# Reading a minibinder's interface with a DUF6455 protein

The target is a DUF6455 domain-containing protein from Roseivivax, or possibly one domain of it. Its site combines a positively charged N-terminal stretch with a neighbouring helix and loop bearing exposed leucines.

Target sequence: MVSRKIRDKHETLVSRMADTLGLDLEELGQRGLFPSAERDDAILSCLGCTQLGSCEAFLLDTVAADAAPPYCRNAERFATLSDKAR

Starting design, a 93-residue helical minibinder: MSELSEEEEEELAAFGGAAYFLLNAPSEEREDFYEELEEEGEEEIYDFMAEFFESLPPKEREEIIEKVEELLKKIRSKGSLIEAFKFIEKELN

Folding the sequences together gives this model.
């Protein structure tokens, strides 16, 4: 599997951000609301983020939030998932 | 821009993705990139970087490709992908 360390790091960041927003991505996936293709797209969007340090600081300092930080390339995706999870 | 072959487009995408990654990633991720290149093989990293490039916003794709196109002949003359990627990182930083 190609680039597993880098891909795994960003998959973890996507999951941590989702958790902070109250989203259970595993559960949403089981419901068909977060298919594997969308997960792959989310990871690639996270990889393209130029604010990794700010993202990591946010995740360390924030237990819960209503929305992802504005620099997060997955912010709109998470908002859509929150709507679907209702 | 001249029309590019499918192979030339994929090459430009792979090097564009790698260039963007290496310019923006922290040093730990850059070290992981080269480690995975040696362990996983050149084809795997090449394909991942091309996929990553295609995921970038159009403006960012245009900006990084402009830089990579200028270096492409020197990139192609390198003896290995590791040497090519290190050359890109050096020239663009």
């Amino acid at each position: 599997m190609v680039s597993r360390k880098i891909r795994d790091k960003h998959e973890t960041l996507v999951s941590r951000m989702a958790d902070t927003l109250g989203l259970d991505l595993e559960e949403l996936g089981q419901r068909g609301l977060f298919p594997s293709a969308e997960r792959d797209d989310a990871i690639l969007s996270c990889l393209g983020c130029t604010q990794l340090g700010s993202c990591e600081a946010f995740l360390l300092d924030t237990v819960a939030a209503d929305a992802a930080p504005p620099y997060c390339r997955n912010a709109e995706r998470f908002a859509t998932l929150s709507d679907k999870a209702r | 821009m001249s029309e590019l072959s499918e192979e030339e487009e994929e090459e430009l995408a792979a090097f564009g993705g790698a260039a963007y990654f290496l310019l923006n990633a922290p040093s730990e991720e850059r070290e992981d990139f080269y480690e995975e290149l040696e362990e996983e093989g050149e084809e795997e990293i090449y394909d991942f970087m091309a996929e990553f490039f295609e995921s970038l916003p159009p403006k960012e794709r245009e900006e990084i490709i402009e830089k990579v196109e200028e270096l492409l002949k020197k990139i192609r003359s390198k003896g290995s992908l590791i040497e090519a990627f290190k050359f890109i990182e050096k020239e663009l930083n």

All structures and binding effects here are computed predictions, not measurements. Each variant is built on the best design so far, called the reference, and compared with it. Swaps are always in the binder, and target residues are labelled as such.

## The faces of binder helices 2 and 3

Variant 1. Glu36 in helix 2 lies against target Ser3, Lys5 and Ile6 and hydrogen-bonds to the backbone of the latter two. What does shortening it with p.Glu36Asp do?

Result: The swap is expected to enhance affinity, and this variant becomes the reference. Asp36 keeps the backbone hydrogen bonds and now rests on target Arg4 and Lys5. Backbone NH groups at the start of a helix suit a carboxylate, and the shorter side chain may reach them with less loss of freedom.

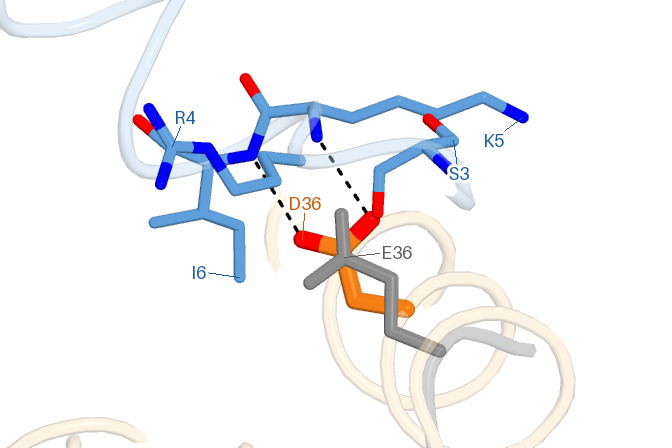
The p.Glu36Asp swap, with the old side chain in gray, the new one in orange and target Ser3, Arg4, Lys5 and Ile6 in blue. Only one of the repeated predictions is pictured each time, with dashes for its possible hydrogen bonds; the description keeps to bonds found in a majority of the models.

Variant 2. Glu35 forms a salt bridge with target Lys5, Glu39 touches target Ser3, and Phe48 in helix 3 covers target Leu44 and Leu47. How does p.Glu35Gln/p.Glu39Asp/p.Phe48Tyr compare?

Result: Predicted affinity is essentially unchanged, so the reference stays. Gln35 touches target Lys5 without the charge pairing, Asp39 has no lasting contact, and Tyr48 meets target Arg7 and Leu44. The swaps may each be mild, or they may offset one another.

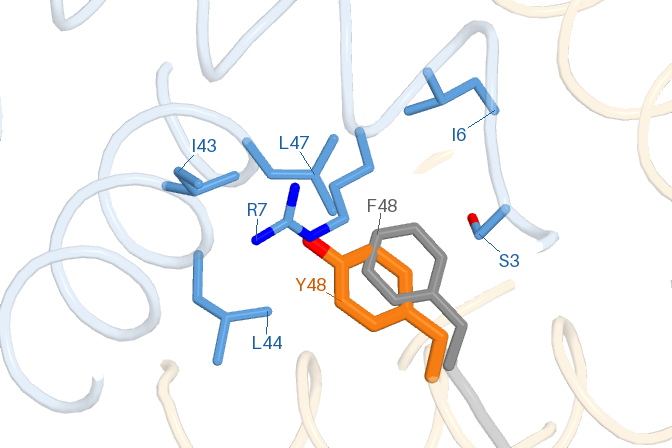
The p.Phe48Tyr swap among target Ile6, Arg7, Leu44 and Leu47.

Variant 3. Phe52 in helix 3 sits on target Leu47 and Gly48. What follows from p.Phe52Lys?

Result: It is expected to reduce affinity sharply and is dropped. No reliable bound arrangement emerges. A leucine beside a glycine offers a shallow, nonpolar surface, which probably suits a flat ring much better than a charged chain.

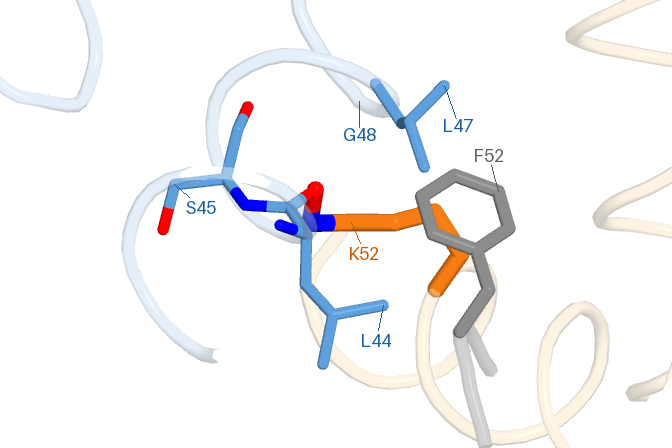
The p.Phe52Lys swap beside target Leu44, Leu47 and Gly48.

Variant 4. Glu35 pairs with target Lys5, Asp36 bonds to the nearby target backbone, and Phe52 covers target Leu47 and Gly48. What happens with p.Glu35Asp/p.Asp36Glu/p.Phe52Val, which preserves every charge?

Result: This set is expected to reduce affinity greatly, and the reference stands. The binder cannot be placed with certainty. Valine may be too small to replace the ring, but the variant also undoes the first swap, so the blame cannot be assigned.

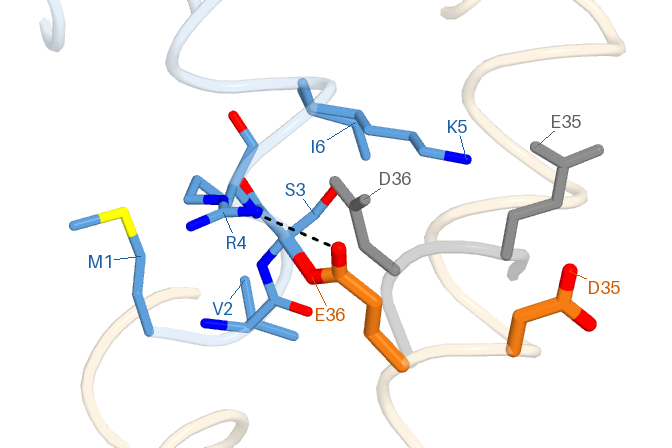
The p.Glu35Asp/p.Asp36Glu swaps alongside target Met1 through Ile6.

Variant 5. Phe33 in helix 2 touches target Ile6, while Asp36 bonds to the backbone of target Lys5 and Ile6. How does p.Phe33Leu/p.Asp36Glu fare?

Result: The pair is expected to reduce affinity and is not kept. Leu33 still touches target Ile6, now joined by Asp32, but Glu36 shifts its backbone bonds to target Arg4 and Lys5. This fits a preference for the shorter acid, though Leu33 may contribute.

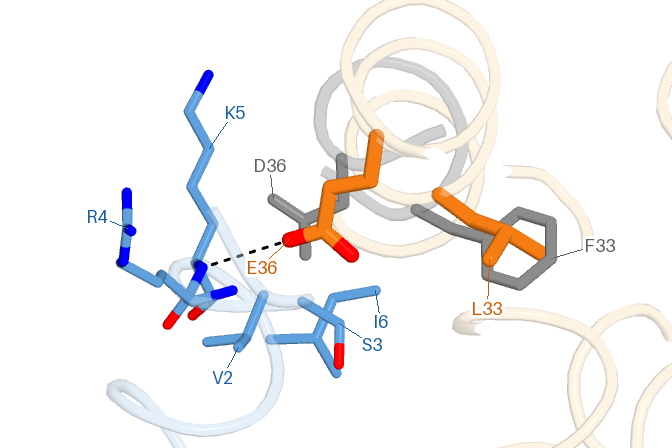
The p.Phe33Leu/p.Asp36Glu swaps with target Val2 through Ile6.

Variant 6. Asp32 lies against target Lys5, Ala50 in helix 3 has no regular target partner, and Glu60 in helix 4 forms a salt bridge with target Arg73. What is the effect of p.Asp32Glu/p.Ala50Val/p.Glu60Ile?

Result: It is expected to reduce affinity, leaving the reference in place. Glu32 moves to target Ile6, Val50 stays out of contact, and Ile60 only grazes target Arg73. Glu35 loses its salt bridge too, and Asp36 trades a backbone bond from target Lys5 to target Ser3. The lost charge pairs are a plausible cause.

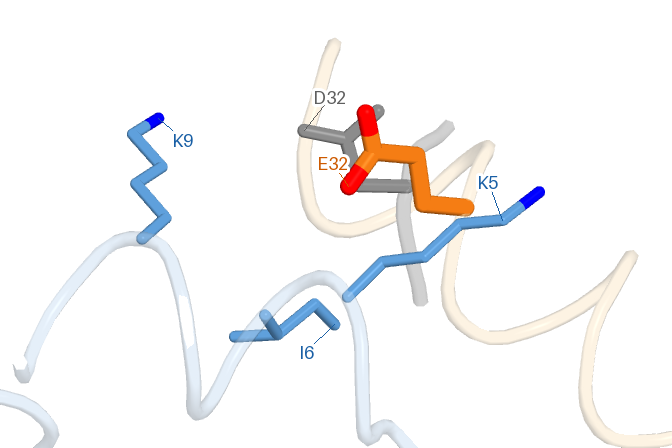
The p.Asp32Glu swap near target Lys5, Ile6 and Lys9.

## The target's Gly48 patch and N-terminus

Variant 7. Tyr20 in helix 1 rests on target Gly48 and hydrogen-bonds to its backbone and to target Arg73. Binder Glu9 and Ile45 make no consistent target contact. What comes of p.Glu9Gln/p.Tyr20Trp/p.Ile45Val?

Result: The combination is expected to enhance affinity, and all three swaps enter the reference. Trp20 spans target Gly48 and Thr50 without the tyrosine's hydrogen bonds. Broader coverage by the larger ring is a likely reason, although the other swaps could act through the binder's fold.

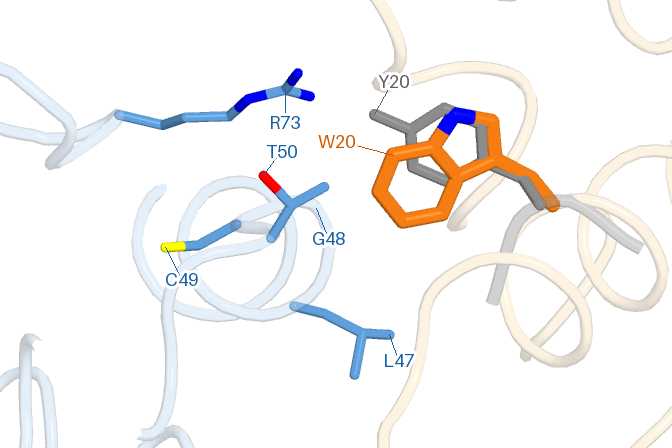
The p.Tyr20Trp swap with target Gly48, Cys49, Thr50 and Arg73.

Variant 8. Asp32 touches target Lys5, Glu39 skims target Ser3, and the loop residue Pro57 just reaches target Arg73. Where does p.Asp32Glu/p.Glu39Leu/p.Pro57Ala lead?

Result: It is expected to reduce affinity severely and is discarded. The complex has no dependable geometry, and the modest original contacts do not explain so large a loss. Removing proline might loosen the loop before helix 4.

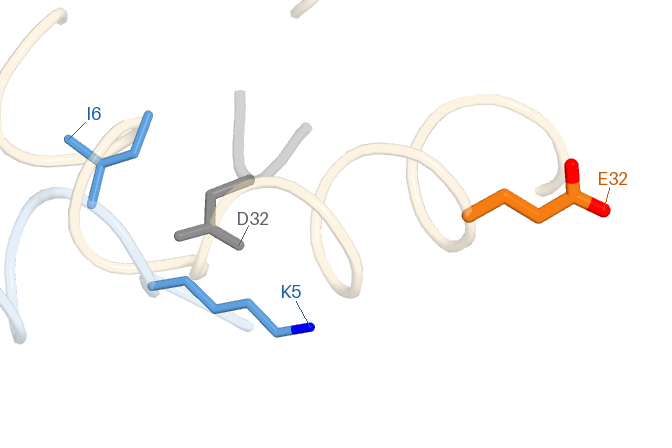
The p.Asp32Glu swap, with the variant overlaid on the reference pose, near target Lys5 and Ile6.

Variant 9. Asp36 hydrogen-bonds to target Ser3 and the backbone of target Lys5 and Ile6. Glu40 bonds to the backbone of target Arg4, and Phe52 covers target Leu47 and Gly48. What does p.Asp36Leu/p.Glu40Lys/p.Phe52Leu do?

Result: These swaps are expected to reduce affinity greatly, and none is kept. No trustworthy binding mode appears. Leucine's side chain cannot accept hydrogen bonds, Lys40 brings positive charge toward a basic stretch, and position 52 loses its ring. Any of these could matter.

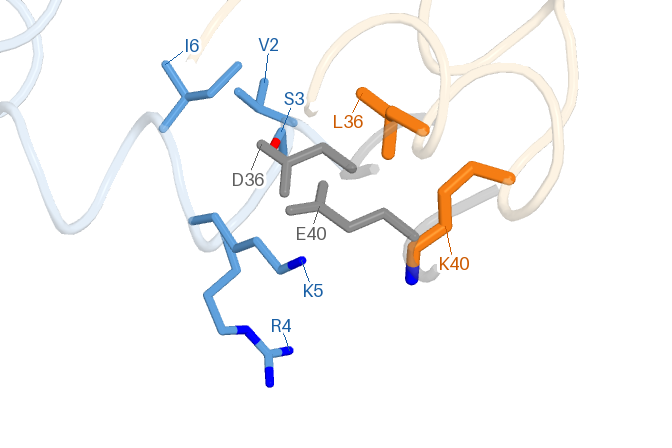
The p.Asp36Leu/p.Glu40Lys swaps beside target Val2 through Ile6.

Variant 10. Glu29 forms a salt bridge with target Lys9, hydrogen-bonds to target His10 and touches target Leu52. Asp36 engages the start of the target's first helix, and Phe48 meets target Arg7, Leu44 and Leu47. How does p.Glu29Ile/p.Asp36Asn/p.Phe48Val compare?

Result: The reference stays, because this variant is expected to reduce affinity steeply. Its position on the target is unresolved. Losing the charge at 36 or the ring at 48 could be responsible, but neither is isolated here.

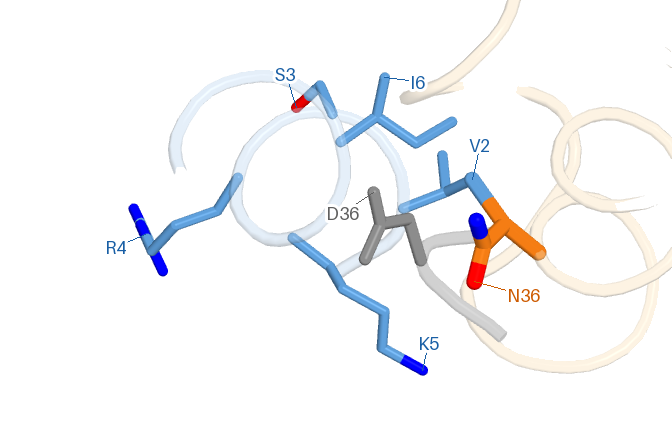
The p.Asp36Asn swap with target Ser3, Arg4, Lys5 and Ile6.

## Around target Lys5

Variant 11. In helix 2, Glu31 has no persistent target contact and Asp32 lies against target Lys5. What follows from p.Glu31Lys/p.Asp32Leu?

Result: The pair is expected to enhance affinity and gives the new reference. Leu32 keeps the contact with target Lys5, and Asp36 settles against target Ser3. Leucine may suit the hydrocarbon stem of lysine, while Lys31 may ease repulsion within a very acidic helix.

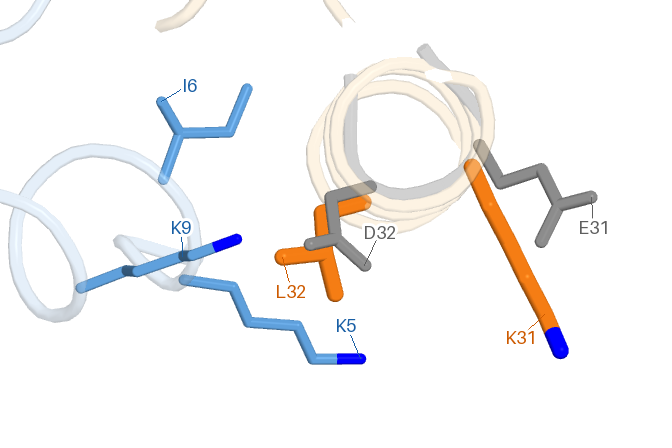
The p.Glu31Lys/p.Asp32Leu swaps with target Lys5, Ile6 and Lys9.

Variant 12. Asn24 in helix 1 touches target Thr50, Glu35 pairs with target Lys5, and Glu51 in helix 3 brushes target Leu44. What is predicted for p.Asn24Thr/p.Glu35Trp/p.Glu51Thr?

Result: It is expected to reduce affinity strongly and is set aside. The threonines keep similar contacts and Trp35 leans on target Lys5, but that lysine loses its salt bridges to both Glu35 and Glu39. Since variant 2 tolerates a neutral residue at 35, tryptophan's bulk or the helix-disfavouring threonines may also be involved.

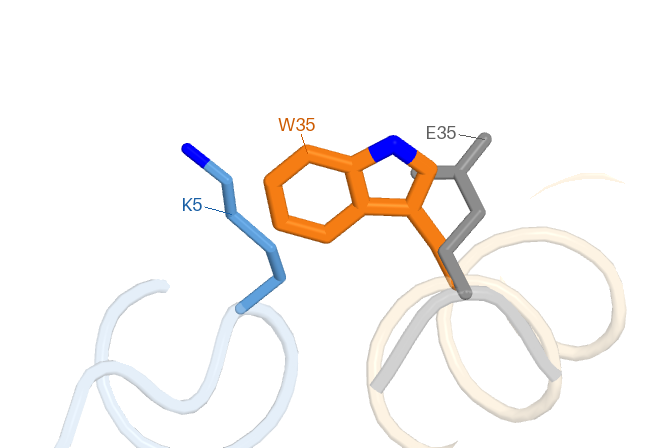
The p.Glu35Trp swap next to target Lys5.

Variant 13. Asp36 hydrogen-bonds to target Ser3 and to the backbone of target Lys5 and Ile6. What does p.Asp36Gln do alone?

Result: The swap is expected to reduce affinity sharply, so Asp36 stays. Gln36 still bonds to target Ser3, but the backbone bonds vanish and Leu32 parts from target Lys5. A longer, neutral amide appears unable to cap the target helix as the carboxylate does.

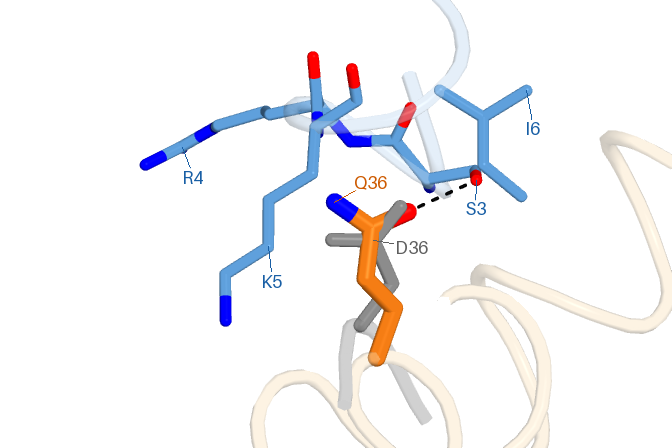
The p.Asp36Gln swap among target Ser3, Arg4, Lys5 and Ile6.

Variant 14. Glu35 forms its salt bridge with target Lys5, and Glu40 touches target Ser3. How does p.Glu35Gln/p.Glu40Leu fare?

Result: Expected to reduce affinity by a wide margin, it is not carried forward. Gln35 hardly reaches target Lys5, Leu40 lies on target Val2 and Arg4, and Asp36 fits less closely against target Ser3. Gln35 is tolerated in variant 2, so suspicion falls on Leu40 or on removing two acids together.

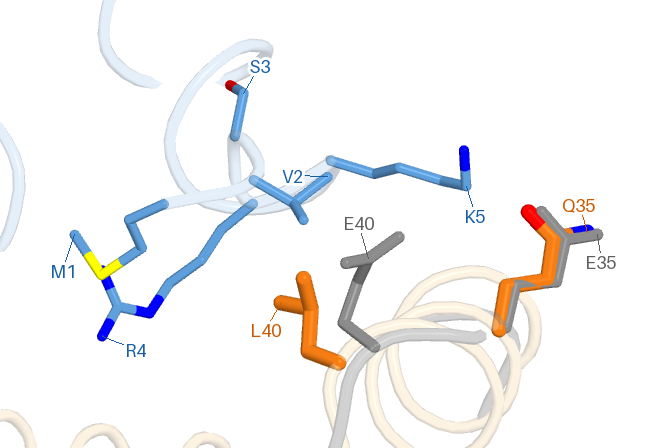
The p.Glu35Gln/p.Glu40Leu swaps alongside target Met1 through Lys5.

## The edge at target Lys9 and Leu52

Variant 15. Glu29 in helix 2 pairs with target Lys9, hydrogen-bonds to target His10 and touches target Leu52. What is the effect of p.Glu29Ile by itself?

Result: Affinity is expected to stay about level, and the reference is retained. Ile29 touches only target Lys9. Elsewhere, Trp20 bonds to the backbone of target Gly48, Phe21 reaches target His10 and Leu32 reaches target Lys9, while Phe48 leaves target Arg7. The gains may balance the lost polar contacts.

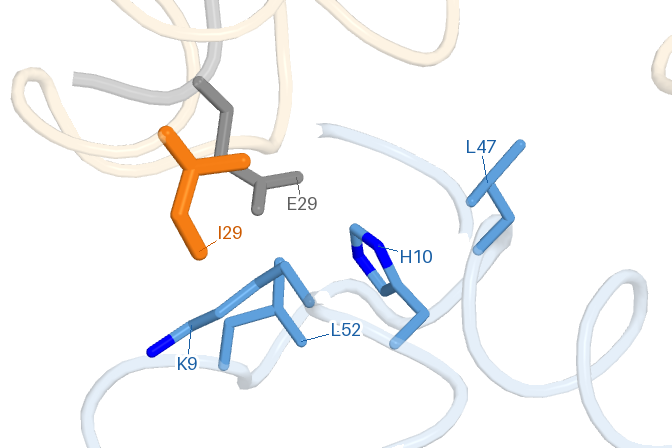
The p.Glu29Ile swap near target Lys9, His10, Leu47 and Leu52.

Variant 16. Glu29 has those same partners, and Phe33 rests on target Ile6. What happens with p.Glu29Ile/p.Phe33Leu?

Result: Together they are expected to reduce affinity, so the reference holds. Ile29 touches target Lys9 and Leu52, and Leu33 stays on target Ile6. Comparison with variant 15 points to Leu33 as the cost, perhaps because it fills less space than phenylalanine.

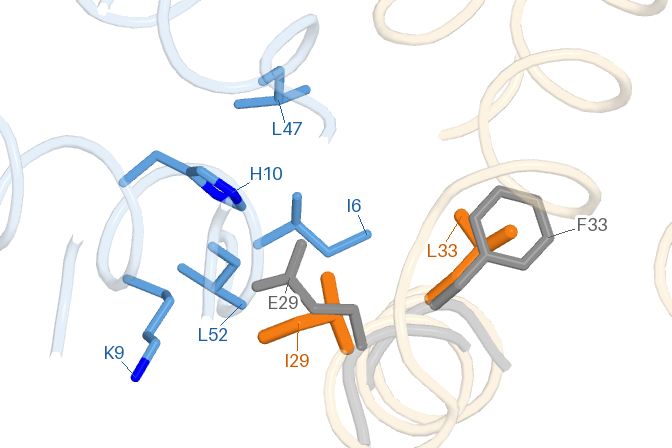
The p.Glu29Ile/p.Phe33Leu swaps with target Ile6, Lys9, His10 and Leu52.

Variant 17. Glu29 again meets target Lys9, His10 and Leu52, and Phe33 meets target Ile6. Glu70 in helix 4 has no stable target contact. What does p.Glu29Ile/p.Phe33Leu/p.Glu70Lys do?

Result: It is expected to enhance affinity and becomes the reference. Ile29 and Leu33 have the same partners as in variant 16, Trp20 bonds to the backbone of target Gly48, and Leu32 reaches target Lys9. Only Lys70 separates these two variants, yet it stays off the target, so direct contact does not explain the gain. It may improve the binder's internal charge balance.

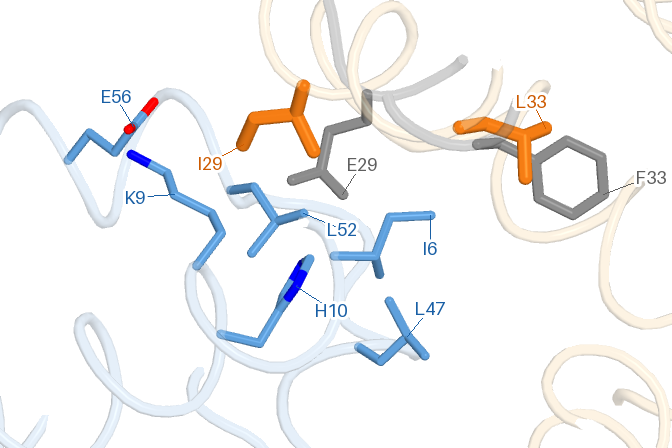
The p.Glu29Ile/p.Phe33Leu swaps beside target Ile6, Lys9, Leu52 and Glu56.

## The whole interface

Variant 17 is the best design overall, with predicted affinity far above that of the start. It carries p.Glu9Gln/p.Tyr20Trp/p.Glu29Ile/p.Glu31Lys/p.Asp32Leu/p.Phe33Leu/p.Glu36Asp/p.Ile45Val/p.Glu70Lys.

Final sequence: MSELSEEEQEELAAFGGAAWFLLNAPSEIRKLLYEDLEEEGEEEVYDFMAEFFESLPPKEREEIIEKVEKLLKKIRSKGSLIEAFKFIEKELN

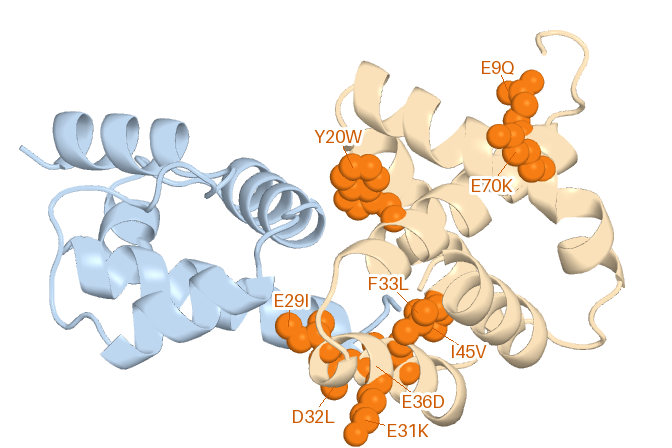
The final complex, with the target in pale blue, the binder in pale orange and side chains that differ from the start as orange spheres.

The predictions most clearly favor a short acid at binder position 36, capping the backbone of target Lys5 and Ile6. Glutamate serves less well there, and glutamine far less. Around it they favor acids at 35, 39 and 40 facing target Lys5 and Arg4, with leucine at 32 along the stems of target Lys5 and Lys9. Position 29 accepts glutamate or isoleucine.

Over the target's Leu44, Leu47, Gly48 and Thr50, the predictions favor aromatic rings: tryptophan at 20, phenylalanine or possibly tyrosine at 48, and phenylalanine at 52. They also favor keeping Glu60 opposite target Arg73 and, in the final background, lysine at 70. Many of these preferences rest on combined swaps and are correspondingly tentative.

For predicted affinity, the changes to avoid are neutralizing or lengthening Asp36, replacing the ring of Phe52, and jointly removing the acids that pair with target Arg4 and Lys5.